# Fitting a minibinder to a YcgL domain

The site on this target, the YcgL domain-containing protein KDI36_19615 from Gammaproteobacteria, poses a problem of mixed chemistry. Its strands present aliphatic and aromatic side chains, while the neighboring loops carry an aspartate and several arginines. A binder has to cover the oily surface without stranding those charges away from water or a partner. The candidate here is a helical minibinder of 74 residues. All structures and effects below are computed predictions, and real binding may differ.

Target sequence: MSRILCDVYKSSIKADLYIYVNRAEGLDRVPEALLKQFGSPALALTFELHAERRMAREDPAVVMQNLAAHGYHLQLPPADTWHG

Starting binder: SALSIINAGLNLLRALIYVAGGPFYGIAYKYNSELRSLKAIVEKTGLYKKYEKEAKKIVSDARKEVEAALKKHQ

Predicted starting complex, target first:
Amino acid sequence: MSRILCDVYKSSIKADLYIYVNRAEGLDRVPEALLKQFGSPALALTFELHAERRMAREDPAVVMQNLAAHGYHLQLPPADTWHG
Amino acid sequence: SALSIINAGLNLLRALIYVAGGPFYGIAYKYNSELRSLKAIVEKTGLYKKYEKEAKKIVSDARKEVEAALKKHQ
């Protein structure tokens, strides 16, 4: 089972918005347009990712698929719970 | 500056909980308390250089403990 070193970047603009990348590639494959919406990324966390890694909000296998396919995985903040 | 170091630590702890969750609440609580206390002192006094070394040590300790815990809780 493959393991990668995963860097998690925090958005400077949107709370709880994170981009995951393979450290080997960094942000190289993140589209420029996405980075404009994301703002200046700040490295917040590094961890070892594999398909069975317990994660709080994301499916680790999906994260790995997105890293392989696109070079990043975007984690959106949870939907607000207000129903006004 | 001391504030930027402290904020980097707080960002680490928030990301840790958001990404990895409940097994790490103890570590996050411990260091969040230390960093928020130091941040309040730095903001009140303006003595950024005086507290820079302490901020670096707290954040360094937090990173080490987080790294060790993440390896343990695969």

Residues are the binder's unless marked as the target's; note that both chains have a Y18. In the starting model, helix 1 lies across the strands, with V19 against the target's V8, Y20, L45 and F47, while helix 3 reaches the target's F47 and R53. Each mutant is made from, and compared with, the best design so far, called the template.

## Helix 1 and the end of helix 3

The first mutant combines R14K and V66M. R14 forms a salt bridge with the target's D16, and V66, on helix 3, grazes the target's L45. Think of this pair as a predicted downgrade to binding. The mutant has no reliable modelled pose, so its contacts cannot be read. Lysine keeps the charge but lacks arginine's broad hydrogen-bonding group, though either swap could be responsible.

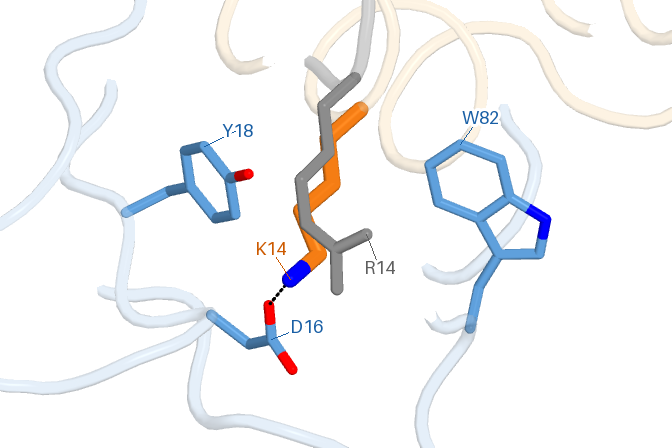
R14K, with the old side chain in gray, the new one in orange and the target's D16, Y18 and W82 in blue. These views use one predicted model apiece and draw its polar contacts as dashes; a bond that most other predictions lack is treated as absent in the text.

R14F changes the same salt-bridging residue, this time alongside L16M, at a helix 1 leucine that just brushes the target's L45. Together they are expected to impair binding. Again the binder cannot be placed with confidence. Phenylalanine cannot pair with an acid, but its effect is not separable from the methionine's.

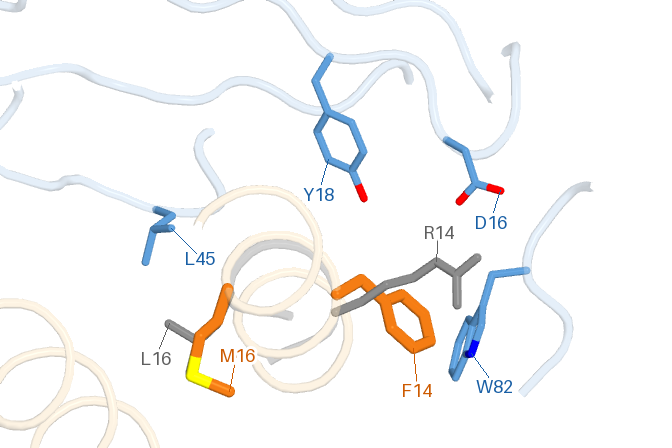
R14F and L16M beside the target's D16, Y18, L45 and W82.

H73N replaces a helix 3 histidine whose backbone hydrogen-bonds to the target's R53. Set against the template, the mutant is about indistinguishable in predicted binding, so the starting design stays. N73 makes only glancing contact with that arginine, suggesting that the hydrogen bond contributes little here.

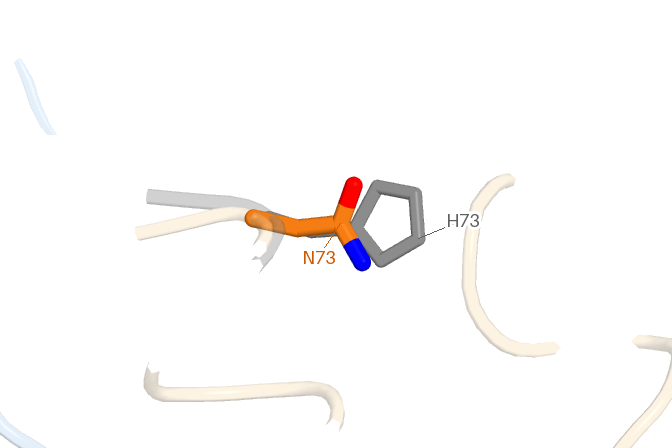
H73N, with no target residue near enough to be drawn.

N11D and A20L both lie on helix 1, where N11 rests against the target's K10 and A20 scarcely reaches the target's A56. This mutant is predicted to bind far better and becomes the template. D11 still lies against the target's K10, and L20 now covers the target's L45 and F47. Elsewhere, the backbone of Y18 gains a hydrogen bond to the target's Q75, while Q74 loses its bond to the target's R3. Leucine plausibly buries oily surface that alanine leaves open, and aspartate should suit a neighboring lysine, but the credit belongs to the pair.

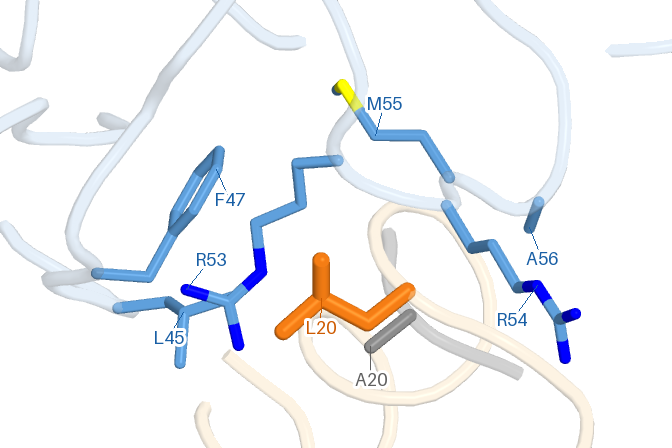
A20L among the target's L45, F47, R53, R54, M55 and A56.

## The patch around the target's L45 and F47

Consider L16M alone, at the leucine that skims the target's L45. Relative to the template, predicted affinity is sharply lowered. M16 touches that residue just as lightly, and Q74 regains its hydrogen bond to the target's R3, so the contacts do not explain the loss. Perhaps leucine helps hold the binder's own helices in place.

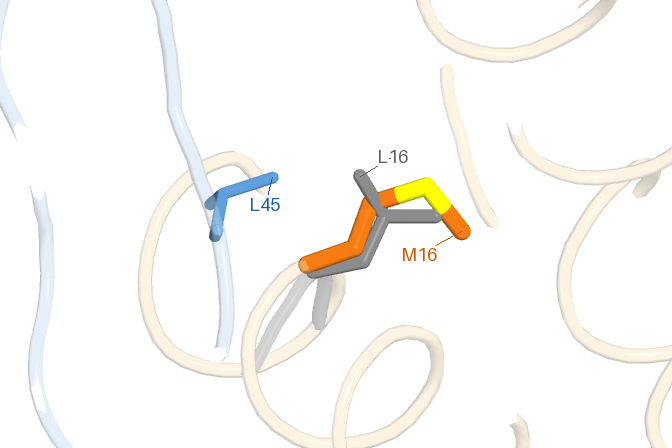
L16M next to the target's L45.

L20R and L70D put charges in place of leucines: L20 lies on the target's L45 and F47, and L70, from helix 3, on the same phenylalanine. The modelled interaction suffers badly. R20 still covers the patch and gains a backbone hydrogen bond with the target's A56, but its charge sits near the target's R53, which D70 engages in a salt bridge. Contacts also shift along helix 1, where Y18 loses its hydrogen bond to the target's D16. Repulsion and the cost of putting charges on oily surface probably outweigh the new ion pair.

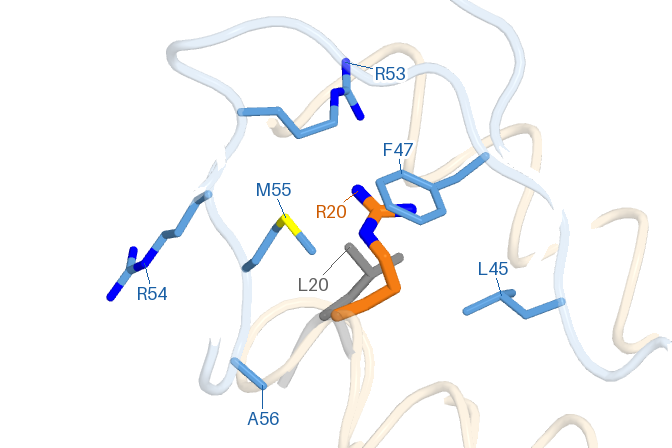
L20R with the target's L45, F47, R53, R54, M55 and A56.

L20M and L70R replace the same leucines around the target's F47. Think of them as a large downgrade to computed binding. No dependable pose emerges. An arginine at 70 could repel the target's R53, and methionine is floppier than leucine, but both explanations are conjecture.

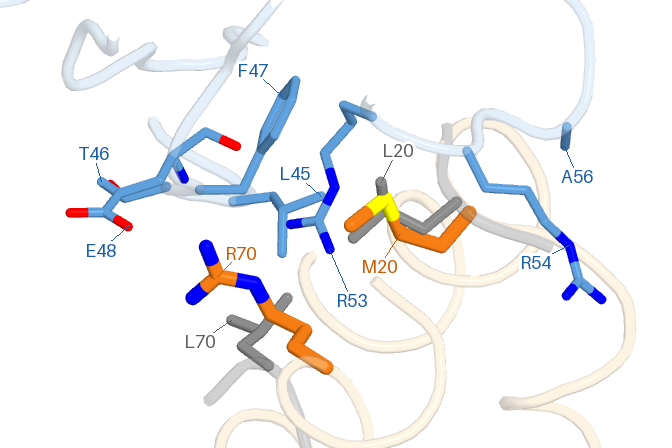
L20M and L70R with the target's L45, T46, F47, E48, R53, R54 and A56.

## Along helix 1, between the target's D16 and L45

R14Q alters the salt bridge partner of the target's D16, and comes with L16M at the fringe of the target's L45. The mutant is expected to bind much worse. Q14 holds the aspartate by a hydrogen bond only, M16 remains peripheral, and Y18 loses its backbone bond to the target's Q75. Since L16M alone brings a large loss, this says little about glutamine.

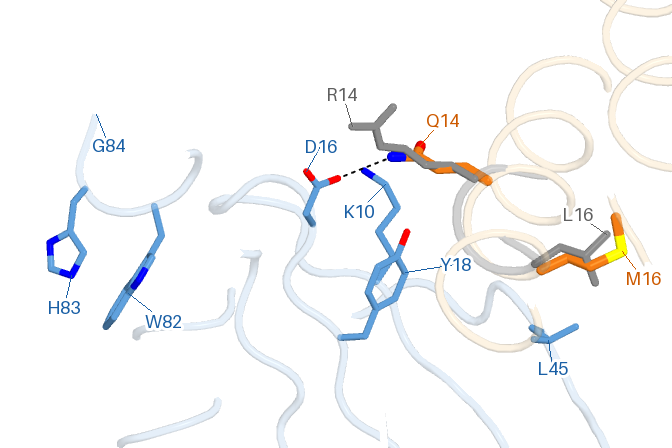
R14Q and L16M with the target's K10, D16, Y18, L45, W82, H83 and G84.

Consider L12F with L20R. In the template, L12 lightly touches the target's A44 and L45, while L20 sits on the target's L45 and F47. Predicted affinity is greatly lowered, and the binder's placement is uncertain. Both mutants carrying R20 fare poorly, consistent with a cation being unwelcome here, although each has a second swap that could contribute.

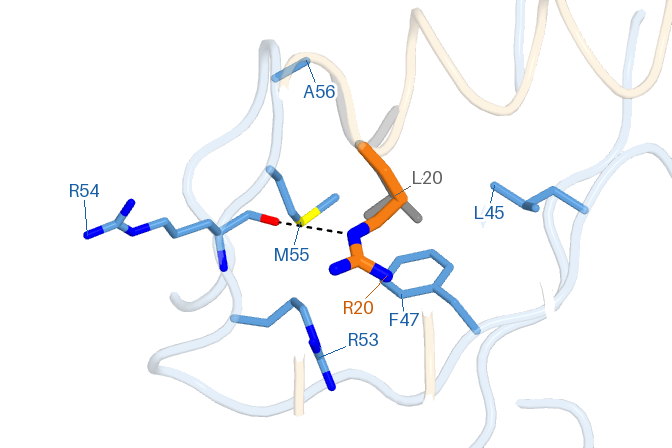
L20R shown against the target's L45, F47, R53, R54, M55 and A56.

R14Y and Y18F change neighbors on one face of the helix. R14 pairs with the target's D16; Y18 hydrogen-bonds to that aspartate and leans on it and on the target's Y18 and P78. The predicted interaction is essentially unaffected, and the swaps are not kept. Y14 now presses against the aspartate and hydrogen-bonds to it. F18 keeps the old ring's packing partners and adds the target's R57 and Q75. The salt bridge thus seems replaceable in this combination, perhaps because the new tyrosine supplies a donor.

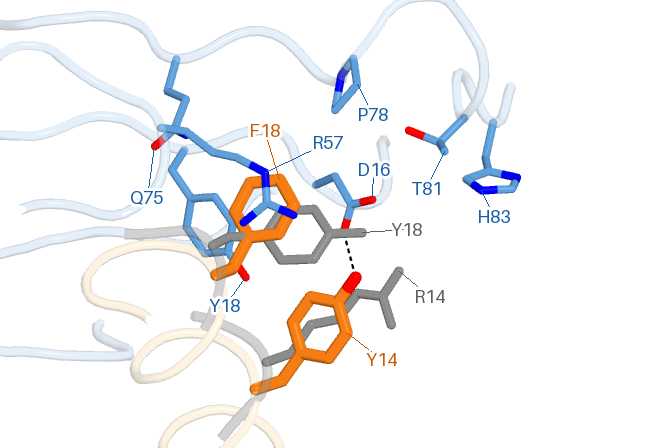
R14Y and Y18F with the target's D16, Y18, R57, Q75, P78, T81 and H83.

Y18F next comes with D11E, removing the hydroxyl that bonds to the target's D16 and lengthening the acid that rests on the target's K10. Think of this combination as a major predicted downgrade. E11 still meets the lysine, and F18 keeps the ring packing and the backbone bond to the target's Q75, but has no hydrogen bond to the aspartate. Either glutamate fits poorly, or the hydroxyl matters more when there is no tyrosine at 14.

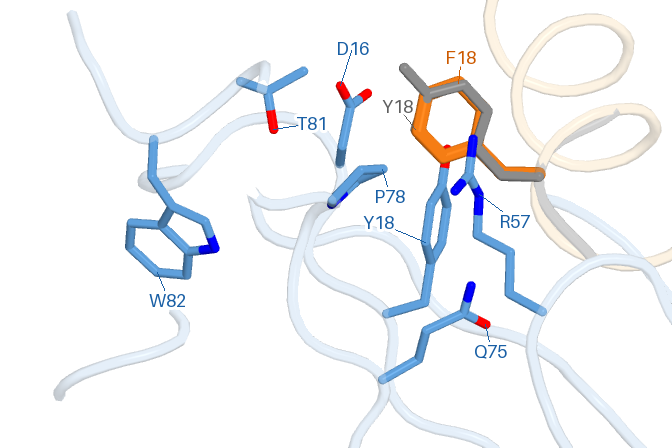
Y18F with the target's D16, Y18, R57, Q75, P78, T81 and W82.

A15V enlarges an alanine lying against the target's Y18, while L20M changes the leucine on the target's L45 and F47. The pair is predicted to impair binding severely. V15 adds contact with the target's A44 and L45, and M20 with the target's R53 and A56. However, the binder's Y18 loses both its hydrogen bond to the target's D16 and its packing against the target's Y18. Valine may wedge the helix out of position, though methionine could also be at fault. Gains at a swapped residue can conceal losses a turn away.

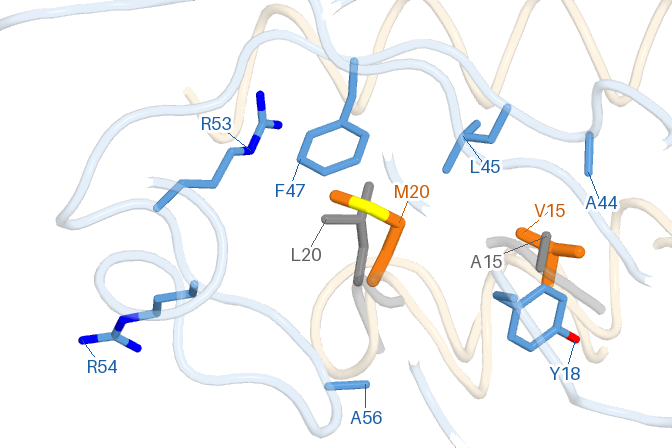
A15V and L20M with the target's Y18, A44, L45, F47, R53, R54 and A56.

## The strand from the target's A42 to E48

L70D, by itself, puts an acid where leucine meets the target's F47. Set against the template, its computed binding is inferior. D70 still touches the ring, hydrogen-bonds to the backbone of the target's E48 and forms a salt bridge with the target's R53. Q74 also gains hydrogen bonds, while H73 loses its bond to that arginine. The polar gains apparently fail to repay the cost of stripping water from aspartate and giving up leucine's nonpolar cover.

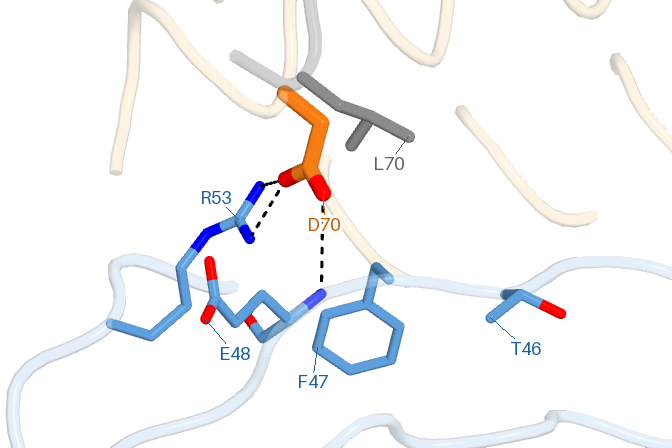
L70D beside the target's T46, F47, E48 and R53.

A8K lengthens a residue early in helix 1 that has no lasting contact with the target. The mutant is predicted to bind better, and K8 joins D11 and L20 in the template. The lysine hydrogen-bonds to the backbone of the target's L43. Its reach probably lets it add a polar contact at the rim, where the charge can stay partly solvated, without sacrificing existing packing.

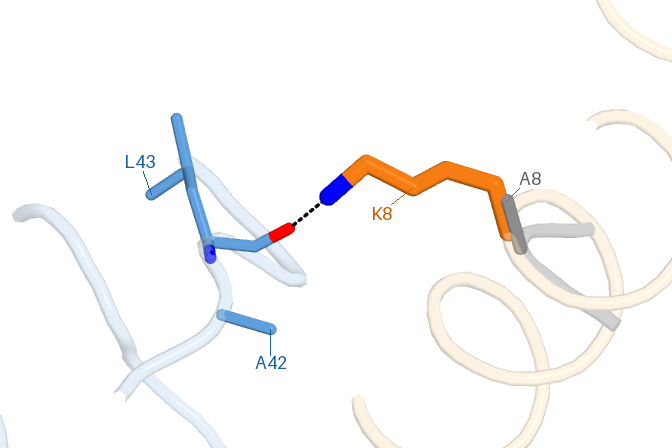
A8K near the target's A42 and L43.

## The end of helix 1 and the target's arginine-rich loop

Consider Y18K with L20W. Y18 nestles against the target's D16, Y18 and P78, and L20 against the target's L45 and F47. Modelled affinity falls steeply. K18 forms a salt bridge with the aspartate, while W20 leaves the target's L45 and lies against its F47, R53, R54 and M55. L70 loses its hold on the target's F47, and new contacts appear with the target's W82. This suggests a rearranged interface that covers the oily patch less well.

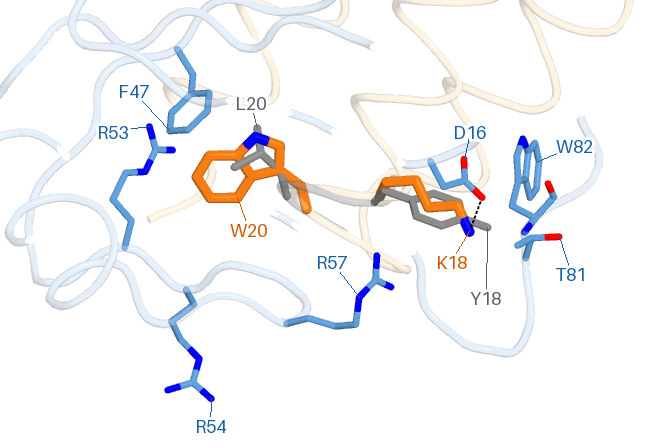
Y18K and L20W with the target's D16, F47, R53, R54, R57, T81 and W82.

L16Y and V19T change, respectively, the leucine at the edge of the target's L45 and the valine seated among the target's V8, Y20, L45 and F47. The predicted interaction suffers greatly. Y16 now rests on the target's L45. T19 preserves the backbone hydrogen bond with the target's A56 but loses the target's V8 and F47. Threonine resembles valine in shape, yet its hydroxyl is probably costly in a nonpolar hollow. Position 16 is also sensitive, so the blame cannot be assigned.

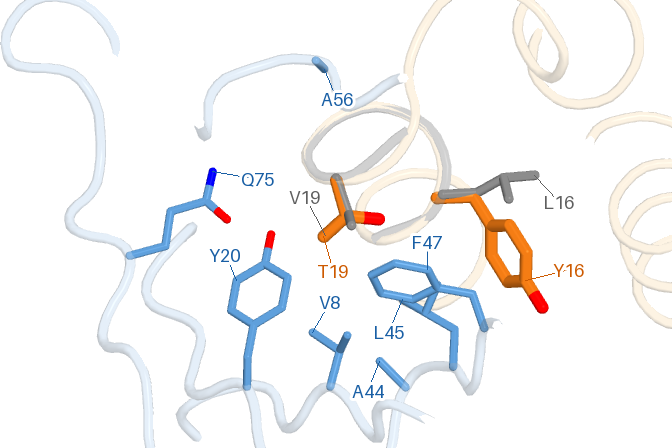
L16Y and V19T with the target's V8, Y20, A44, L45, F47, A56 and Q75.

L20W alone replaces the leucine over the target's L45 and F47. Think of it as a large downgrade to expected binding. There is no trustworthy pose to inspect, but this single swap shows that hydrophobicity is not sufficient at position 20. The rigid indole is probably too bulky for the space between strand and loop.

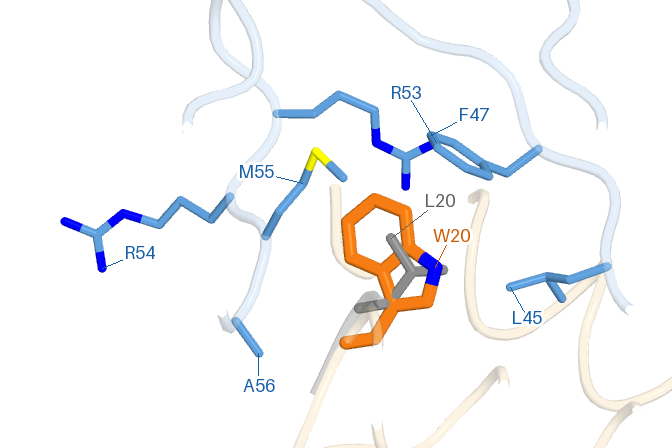
L20W amid the target's L45, F47, R53, R54, M55 and A56.

G22D and Q74N lie outside the helices. G22, in the loop after helix 1, has no steady partner, and the terminal Q74 only grazes the target's E48, H50 and R53. Set against the template, the mutant is superior in predicted binding, and both swaps are kept. D22 forms a salt bridge with the target's R54, while N74 stays loosely engaged. The ion pair is the more obvious explanation, although neither swap is tested alone.

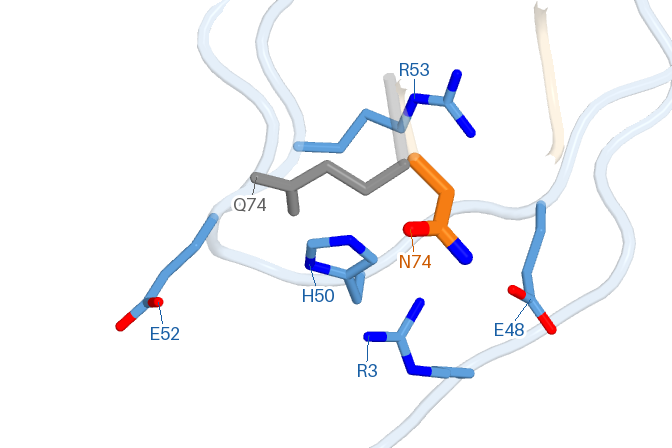
Q74N with the target's R3, E48, H50, E52 and R53.

L20Y and D22I replace the leucine on the target's L45 and F47 and the aspartate paired with the target's R54. The mutant is predicted to bind far worse, so the template stands. Its pose is unresolved, but isoleucine cannot form a salt bridge, and tyrosine may share tryptophan's apparent difficulty fitting at 20.

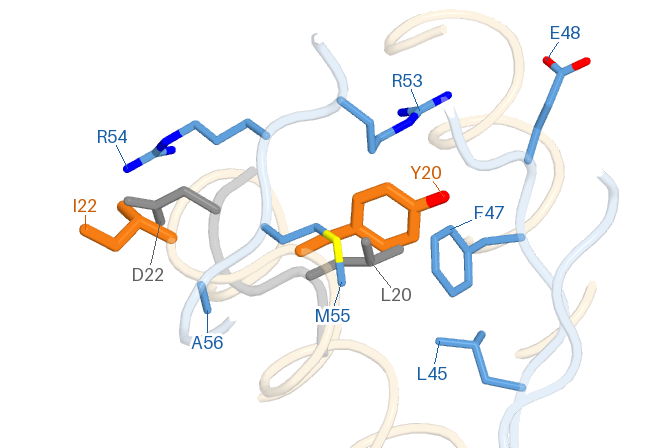
L20Y and D22I with the target's L45, F47, E48, R53, R54, M55 and A56.

## The whole interface

The best design carries A8K, N11D, A20L, G22D and Q74N. It is predicted to bind far better than the start, and its interface is modelled with confidence.

Final binder: SALSIINKGLDLLRALIYVLGDPFYGIAYKYNSELRSLKAIVEKTGLYKKYEKEAKKIVSDARKEVEAALKKHN

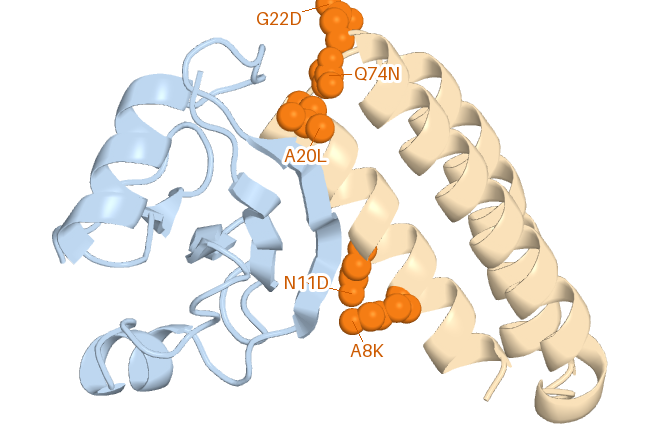
The final complex, with the target in pale blue, the binder in pale orange and the side chains that differ from the start as orange spheres.

The predictions favor a center of moderately sized aliphatic side chains. L12, V19, L20 and L70 cover the patch formed by the target's L45 and F47, and the backbone of V19 bonds to the target's A56. Designs with leucine at 20 outperform those with any alternative tried, and leucine is preferred at 16 despite its slight contact. Beside this center, the favored arrangement has a small residue at 15, an aromatic ring at 18 and hydrogen-bond donors for the target's D16, though that evidence comes from paired swaps.

At the rim, the predictions favor charged side chains with a partner in reach: lysine at 8 for the backbone of the target's L43 and, less certainly, aspartates at 11 and 22 for the target's K10 and R54. They disfavor charged or polar replacements in the oily center and large rings at 20, even where the mutant gains a salt bridge. What this target appears to want is an undisturbed nonpolar core, with polar contacts added around its edge.